Student: The target is the bacterial cell shape determination protein CcmA: MAKNEVVPQINEVNRIAGGTELRGTLITTSDIRIDGFFEGKIQTRGKVVIGENAQFIGDLFCGSADIWGKMEGNLVTGHQAGFKSKAKFEGALQCNRISIEEGAHFNGTCRMITEAEYAEMIEKYNSSARKTK
The starting nanobody is: EVQLVESGGGLVQPGGSLRLSCAASGFTLSQAITAWFRQAPGKEREFVAESGLDGRKNYGASVVGRFTMSRDDSKNTVYLQMNSLRAEDTAVYYCAAFAFRDGGIIKAYWGQGTLVTVSS

A model of the two together, with the target as the first chain:
Amino acid sequence: MAKNEVVPQINEVNRIAGGTELRGTLITTSDIRIDGFFEGKIQTRGKVVIGENAQFIGDLFCGSADIWGKMEGNLVTGHQAGFKSKAKFEGALQCNRISIEEGAHFNGTCRMITEAEYAEMIEKYNSSARKTK
Amino acid sequence: EVQLVESGGGLVQPGGSLRLSCAASGFTLSQAITAWFRQAPGKEREFVAESGLDGRKNYGASVVGRFTMSRDDSKNTVYLQMNSLRAEDTAVYYCAAFAFRDGGIIKAYWGQGTLVTVSS
């Protein structure tokens, strides 16, 4: 009998502390808090917060995102992308819902996508990176 | 295994109605993002409608107000009610489901499509 359940710990948080530099790929189901520097690719169905003193460069695929600090690159969310008053974003945004607080710097493009379009983008990305069977 | 089977397509006159069905086996639709897409000859595939994990519905701009998506969990089936059909709605309609797997990976399942032709 197949195991009935693997209980995902979707409310766990991966935190990158201030003063930390990371470069690479992070794939998880958890929420992520970035207070340092990250360059590369992140994929999660959880929420990503880029802290006020943090910087992200690269591709970010997540369920939702709150940008307090700096981000350059591609942001793709299945739900909300929020840019707080001190945020500085440069690049391309694809999201289901967007909020931009007064004072935020947004320099780039935005395309509104549906939740299904988001899911398909992730599936295609995963298939090209992990072709098996 | 996992299958999505569309049905309900056919020939209909402008202004008419059709209801498409998409029956799933091998997984539970309420655990997936479900959607309808369509593709007319020579055109790129177009988003038509979706039902998210929380049941929220969204519709493409070209069909909003005319198409309604619903789900019957007891039959593990989603529906697309298409009203006030127009010639530009002619296309092969595809049902899709996007299910979350271990490790946060999304798995996509597609039906084979059902043809809807709107003509006099």
All structures and outcomes here are computed predictions, untested by experiment.

Would the G52A, K107Y variant be preferred over the starting binder?

Tutor: No, they are predicted to bind about equally. Neither docks convincingly, so contacts explain nothing, and the start remains our baseline.

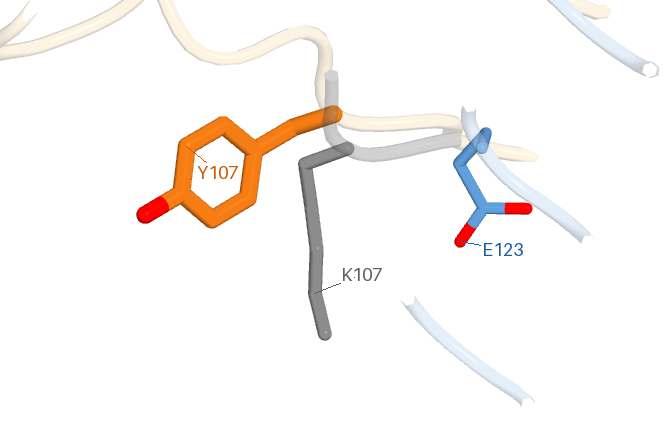
K107Y near target Glu123, with the old side chain gray, the new one orange and the target blue. In every panel, a dashed line is a polar contact in that particular model; the discussion ignores those that don't recur across predictions.

Student: Following F98K and F100E, how does the binder compare?

Tutor: It is predicted to bind worse. Two aromatic residues in the CDR3 loop become charged, but without a reliable pose the cause is unclear.

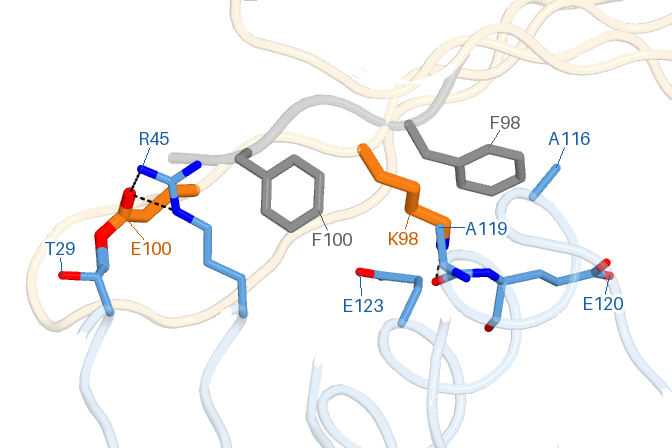
F98K and F100E with target residues including Arg45, Ala119 and Glu120.

Student: Are L53Y and F98I a help, a hindrance or neither?

Tutor: A predicted hindrance. CDR2 gains an aromatic ring and CDR3 loses one, with still no dependable pose to interpret.

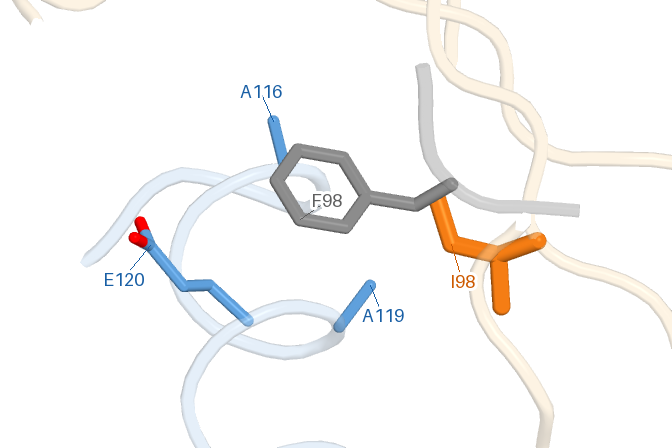
F98I beside target Ala116, Ala119 and Glu120.

Student: Would L53E, I105M and A108G be preferred over the baseline?

Tutor: Yes, predicted binding is far better, and this becomes the baseline. A defined pose emerges. In CDR2, Glu53 forms a salt bridge with target Arg45, which leucine cannot do, rests against His79 and makes a backbone hydrogen bond to Glu115. In CDR3, Met105 lies against target Asn126 and Arg130, while Gly108 makes a backbone hydrogen bond to Glu123 on the same helix. Any of the three replacements could drive the gain.

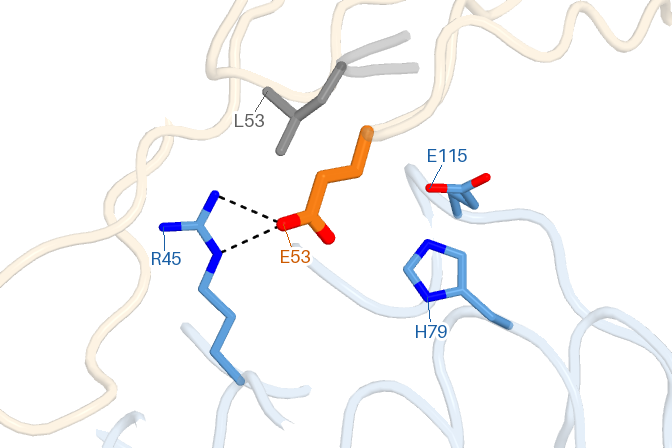
L53E with target Arg45, His79 and Glu115.

Student: How does the design compare after G52N and I106V?

Tutor: It is expected to bind better, so both carry forward. Gly52 only grazes target Glu115, whereas the Asn52 amide can hydrogen-bond to it. Val106 keeps isoleucine's packing against target Ala119 and Ile122 and adds Glu123, though a backbone hydrogen bond to Asn126 goes. Binder Glu50 also gains a hydrogen bond to target Thr114, and binder Phe100 reaches target Ala119. Together the replacements may seat the helix better.

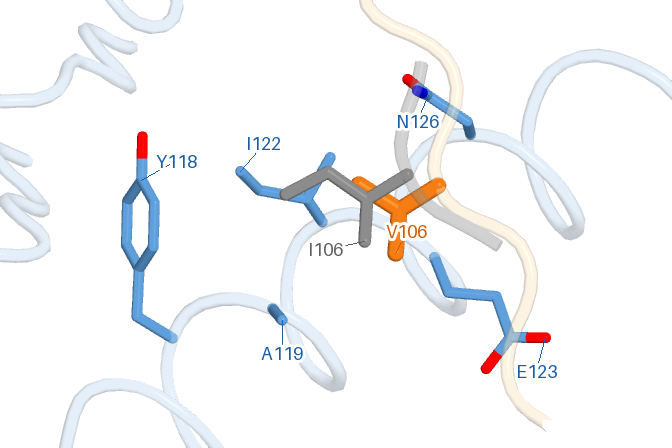
I106V among target residues including Ala119, Ile122 and Glu123.

Student: What is your verdict on F98D, F100I and M105Q?

Tutor: A large predicted hindrance, leaving no credible pose. In the baseline, Phe98 covers target Ala116, Ala119 and Glu120, Phe100 meets target Arg45 and Ala119, and Met105 meets target Asn126 and Arg130. Smaller or more polar side chains probably sacrifice that packing, and Asp98 may repel target Glu120.

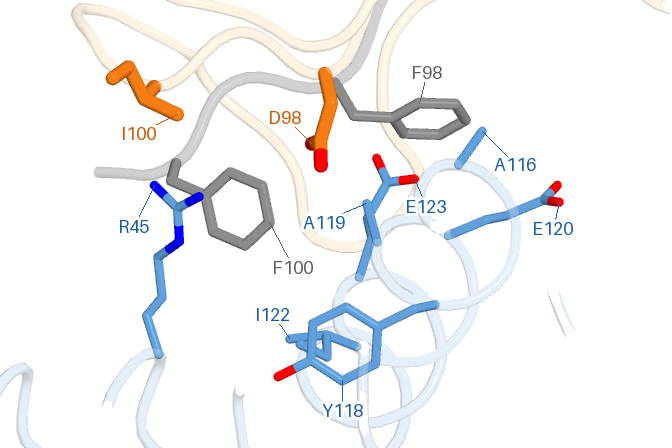
F98D and F100I laid onto the baseline pose, near target Arg45, Ala116, Ala119 and Glu120.

Student: Would G104H with G108R be preferred?

Tutor: No, the baseline is predicted to bind far better. Its Gly104 and Gly108 make backbone hydrogen bonds to target Gln43 and Glu123, respectively, while the variant cannot be placed reliably. Bulky side chains may prevent that close approach.

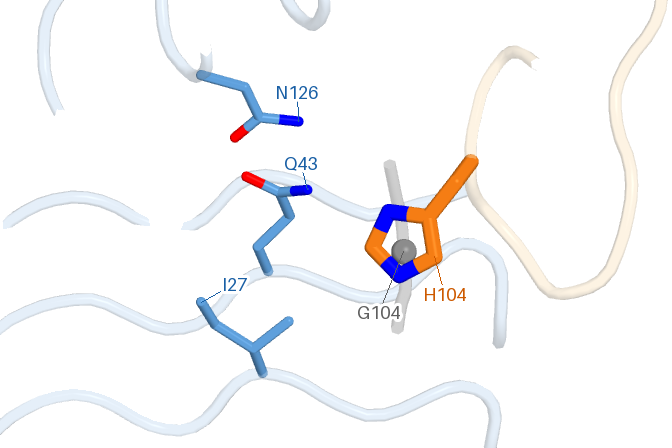
G104H with target Ile27, Gln43 and Asn126.

Student: Following I33V, G103H and G108N, how does it fare?

Tutor: Far worse in the prediction. In CDR1, the shorter Val33 keeps target Glu115 but loses Ala116. Binder position 103 brushes target Thr29 instead of Ile27, and Asn108 hydrogen-bonds to target Ala119 and Glu123. The pose shifts, adding framework contacts but breaking the bond from Asn52 to target Glu115. The new contacts apparently do not repay the disruption.

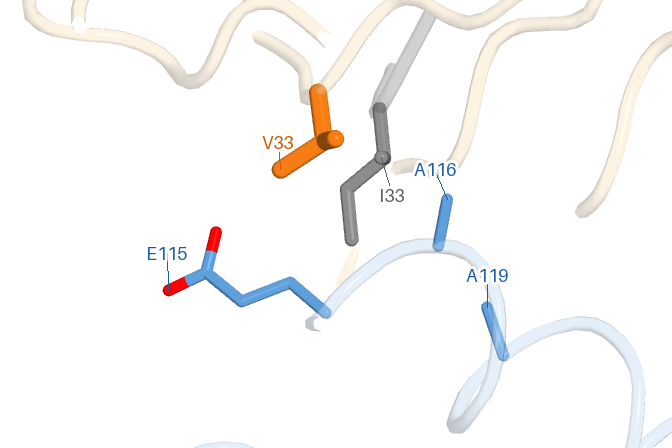
I33V beside target Glu115, Ala116 and Ala119.

Student: Do E53L, G103D and K107Y help or hinder?

Tutor: They hinder predicted binding. Leu53 gives up the salt bridge to target Arg45, a plausible cause, since binder positions 103 and 107 merely skim target Ile27 and Glu123 before and after.

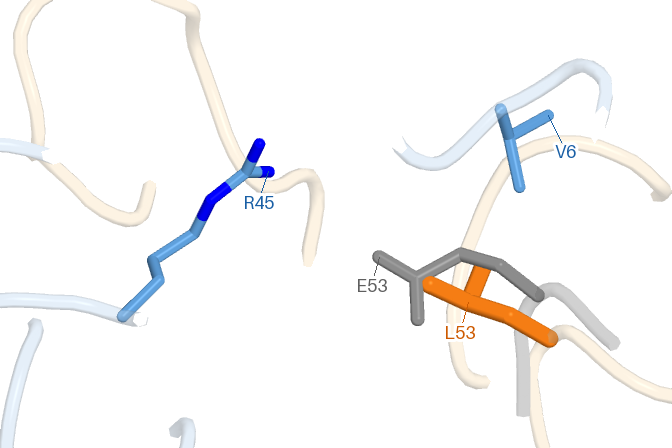
E53L with target Val6 and Arg45.

Student: Would F98Y, F100D and G104V beat the baseline?

Tutor: No, modelled binding is far worse, with no trustworthy pose. Asp100 removes the ring lying against target Arg45 and Ala119, Tyr98 adds a hydroxyl near the target's helix, and Val104 may disturb the backbone bond to target Gln43. Their effects cannot be separated.

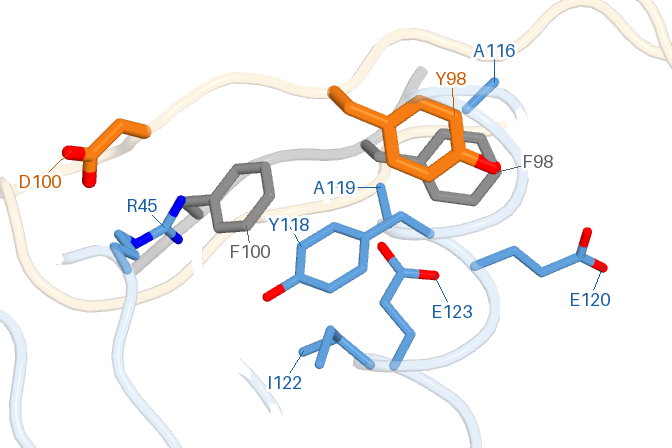
F98Y and F100D with target residues including Arg45, Ala116 and Ala119.

Student: How does the binder compare with E53Q and V106I?

Tutor: It is predicted to bind far worse. Neutral Gln53 reduces the salt bridge with target Arg45 to a glancing contact, and Ile106 keeps target Ala119 and Ile122 but loses Glu123. Asn52 also loses its bond to target Glu115. Both charge and fit may contribute.

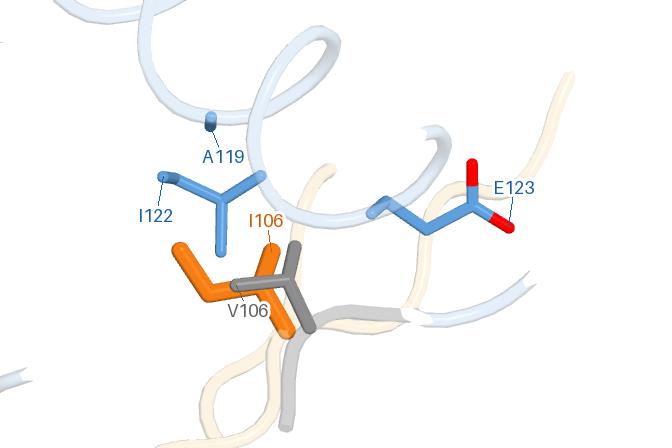
V106I against target Ala119, Ile122 and Glu123.

Student: Is K107R a help, a hindrance or neither?

Tutor: Neither, really, by prediction, so the baseline stays. Both positive side chains hardly reach target Glu123.

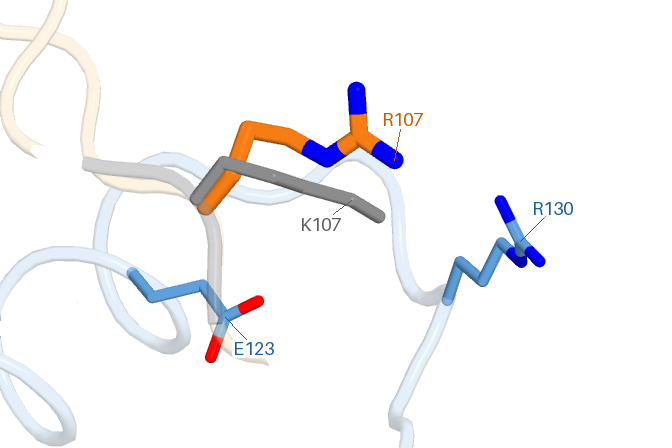
K107R with target Glu123 and Arg130.

Student: Would D54S be preferred?

Tutor: Yes, it is predicted to bind better and becomes the baseline. Contacts do not explain this: neither CDR2 residue touches the target consistently, and Met105 loses target Arg130. Removing a negative charge from a loop facing an acidic surface might help.

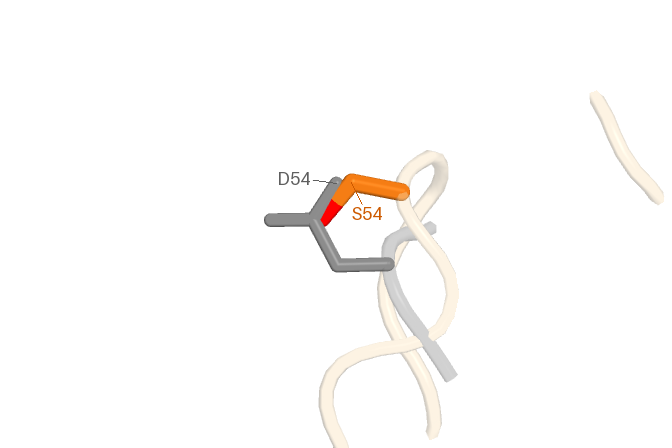
D54S, with no target residue close enough to draw.

Student: How does K107R compare on this baseline?

Tutor: Computed binding is comparable, so Lys107 stays. Arginine again makes only marginal contact with target Glu123.

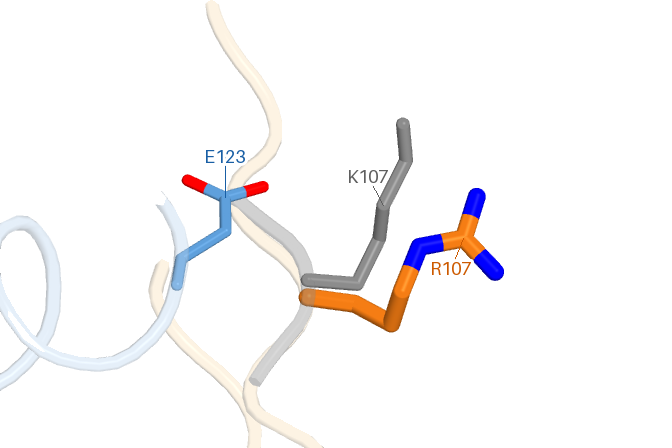
K107R beside target Glu123.

Student: Your verdict on E53D, F98H and F100W?

Tutor: A large predicted hindrance, and the pose becomes uncertain. The shorter Asp53 may not reach target Arg45, His98 is more polar than phenylalanine, and Trp100 may not fit where Phe100 meets target Arg45, Tyr118 and Ala119. None can be blamed individually.

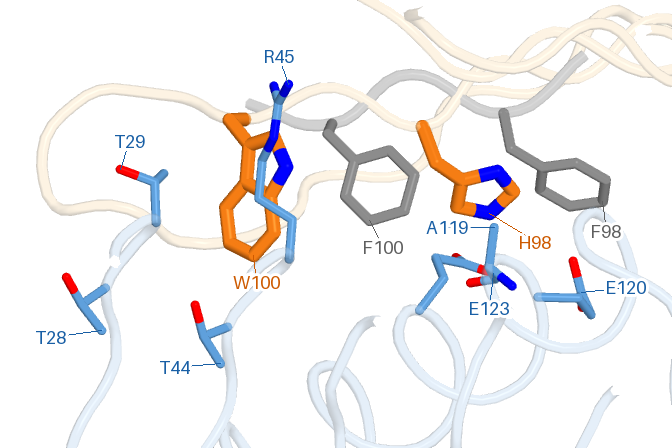
F100W and F98H with target residues including Arg45, Ala119 and Glu120.

Student: Would V106H be preferred over the baseline?

Tutor: No, it is expected to bind far worse. His106 still meets target Ala119 and Ile122 but loses Glu123. The pose moves, separating Glu53 from target Arg45, Phe100 from target Ala119 and Gly104 from target Gln43. This single replacement suggests the site poorly accommodates a larger, polar ring.

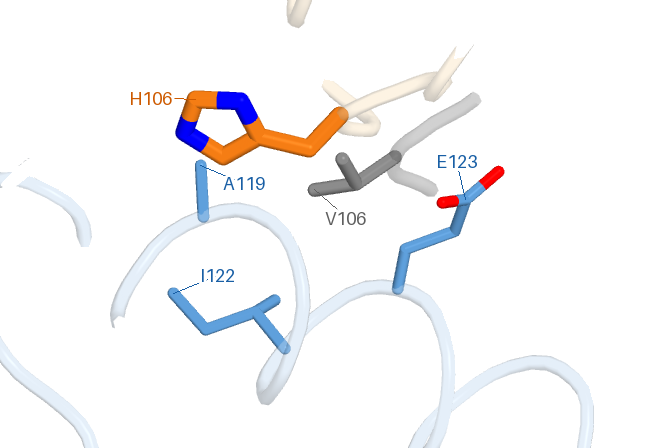
V106H against target Ala119, Ile122 and Glu123.

Student: Following L29V, K57L and K107R, how does it compare?

Tutor: Predicted binding is worse, for no reason the contacts reveal. Binder positions 29 in CDR1 and 57 in CDR2 have no lasting target contact either way, and 107 still skims target Glu123. Since K107R alone is neutral, the other two may act indirectly, perhaps through loop shape.

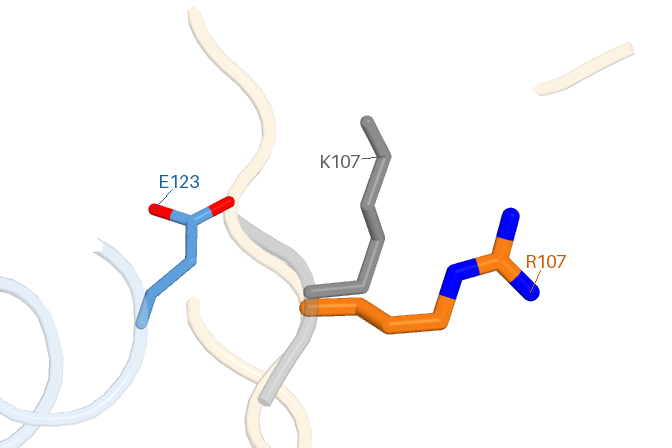
K107R near target Glu123.

Student: Which design is best overall?

Tutor: The one carrying G52N, L53E, D54S, I105M, I106V and A108G. It is predicted to bind far better than the start, with moderate confidence in its interface: EVQLVESGGGLVQPGGSLRLSCAASGFTLSQAITAWFRQAPGKEREFVAESNESGRKNYGASVVGRFTMSRDDSKNTVYLQMNSLRAEDTAVYYCAAFAFRDGGMVKGYWGQGTLVTVSS

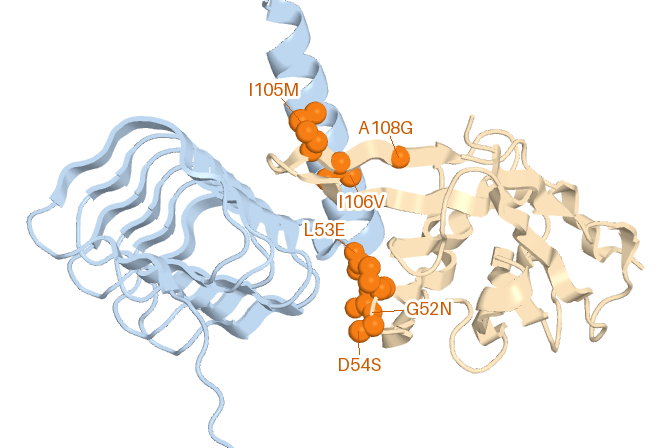
The final complex, with the target pale blue, the binder pale orange and changed side chains as orange spheres.

Student: What does this target want from a binder?

Tutor: The predictions favor covering the target helix from Glu115 to Asn126 with nonpolar side chains: the binder's Ile33, Phe98, Phe100, Met105 and a compact Val106. Framework Phe37 and Phe47 extend that packing around the start of the helix.

They also favor polar anchors: Glu53 for target Arg45, Asn52 for target Glu115, Glu50 for target Thr114, and the binder's own Arg45 for target Glu120. In the binder, glycines at 104 and 108 supply backbone hydrogen bonds, serine is preferred to aspartate at 54, and 107 accepts lysine or arginine.

The predictions argue against histidine at 106 and against replacing Glu53, Phe98, Phe100 or those two glycines, although the evidence for those five comes from designs with several replacements at once.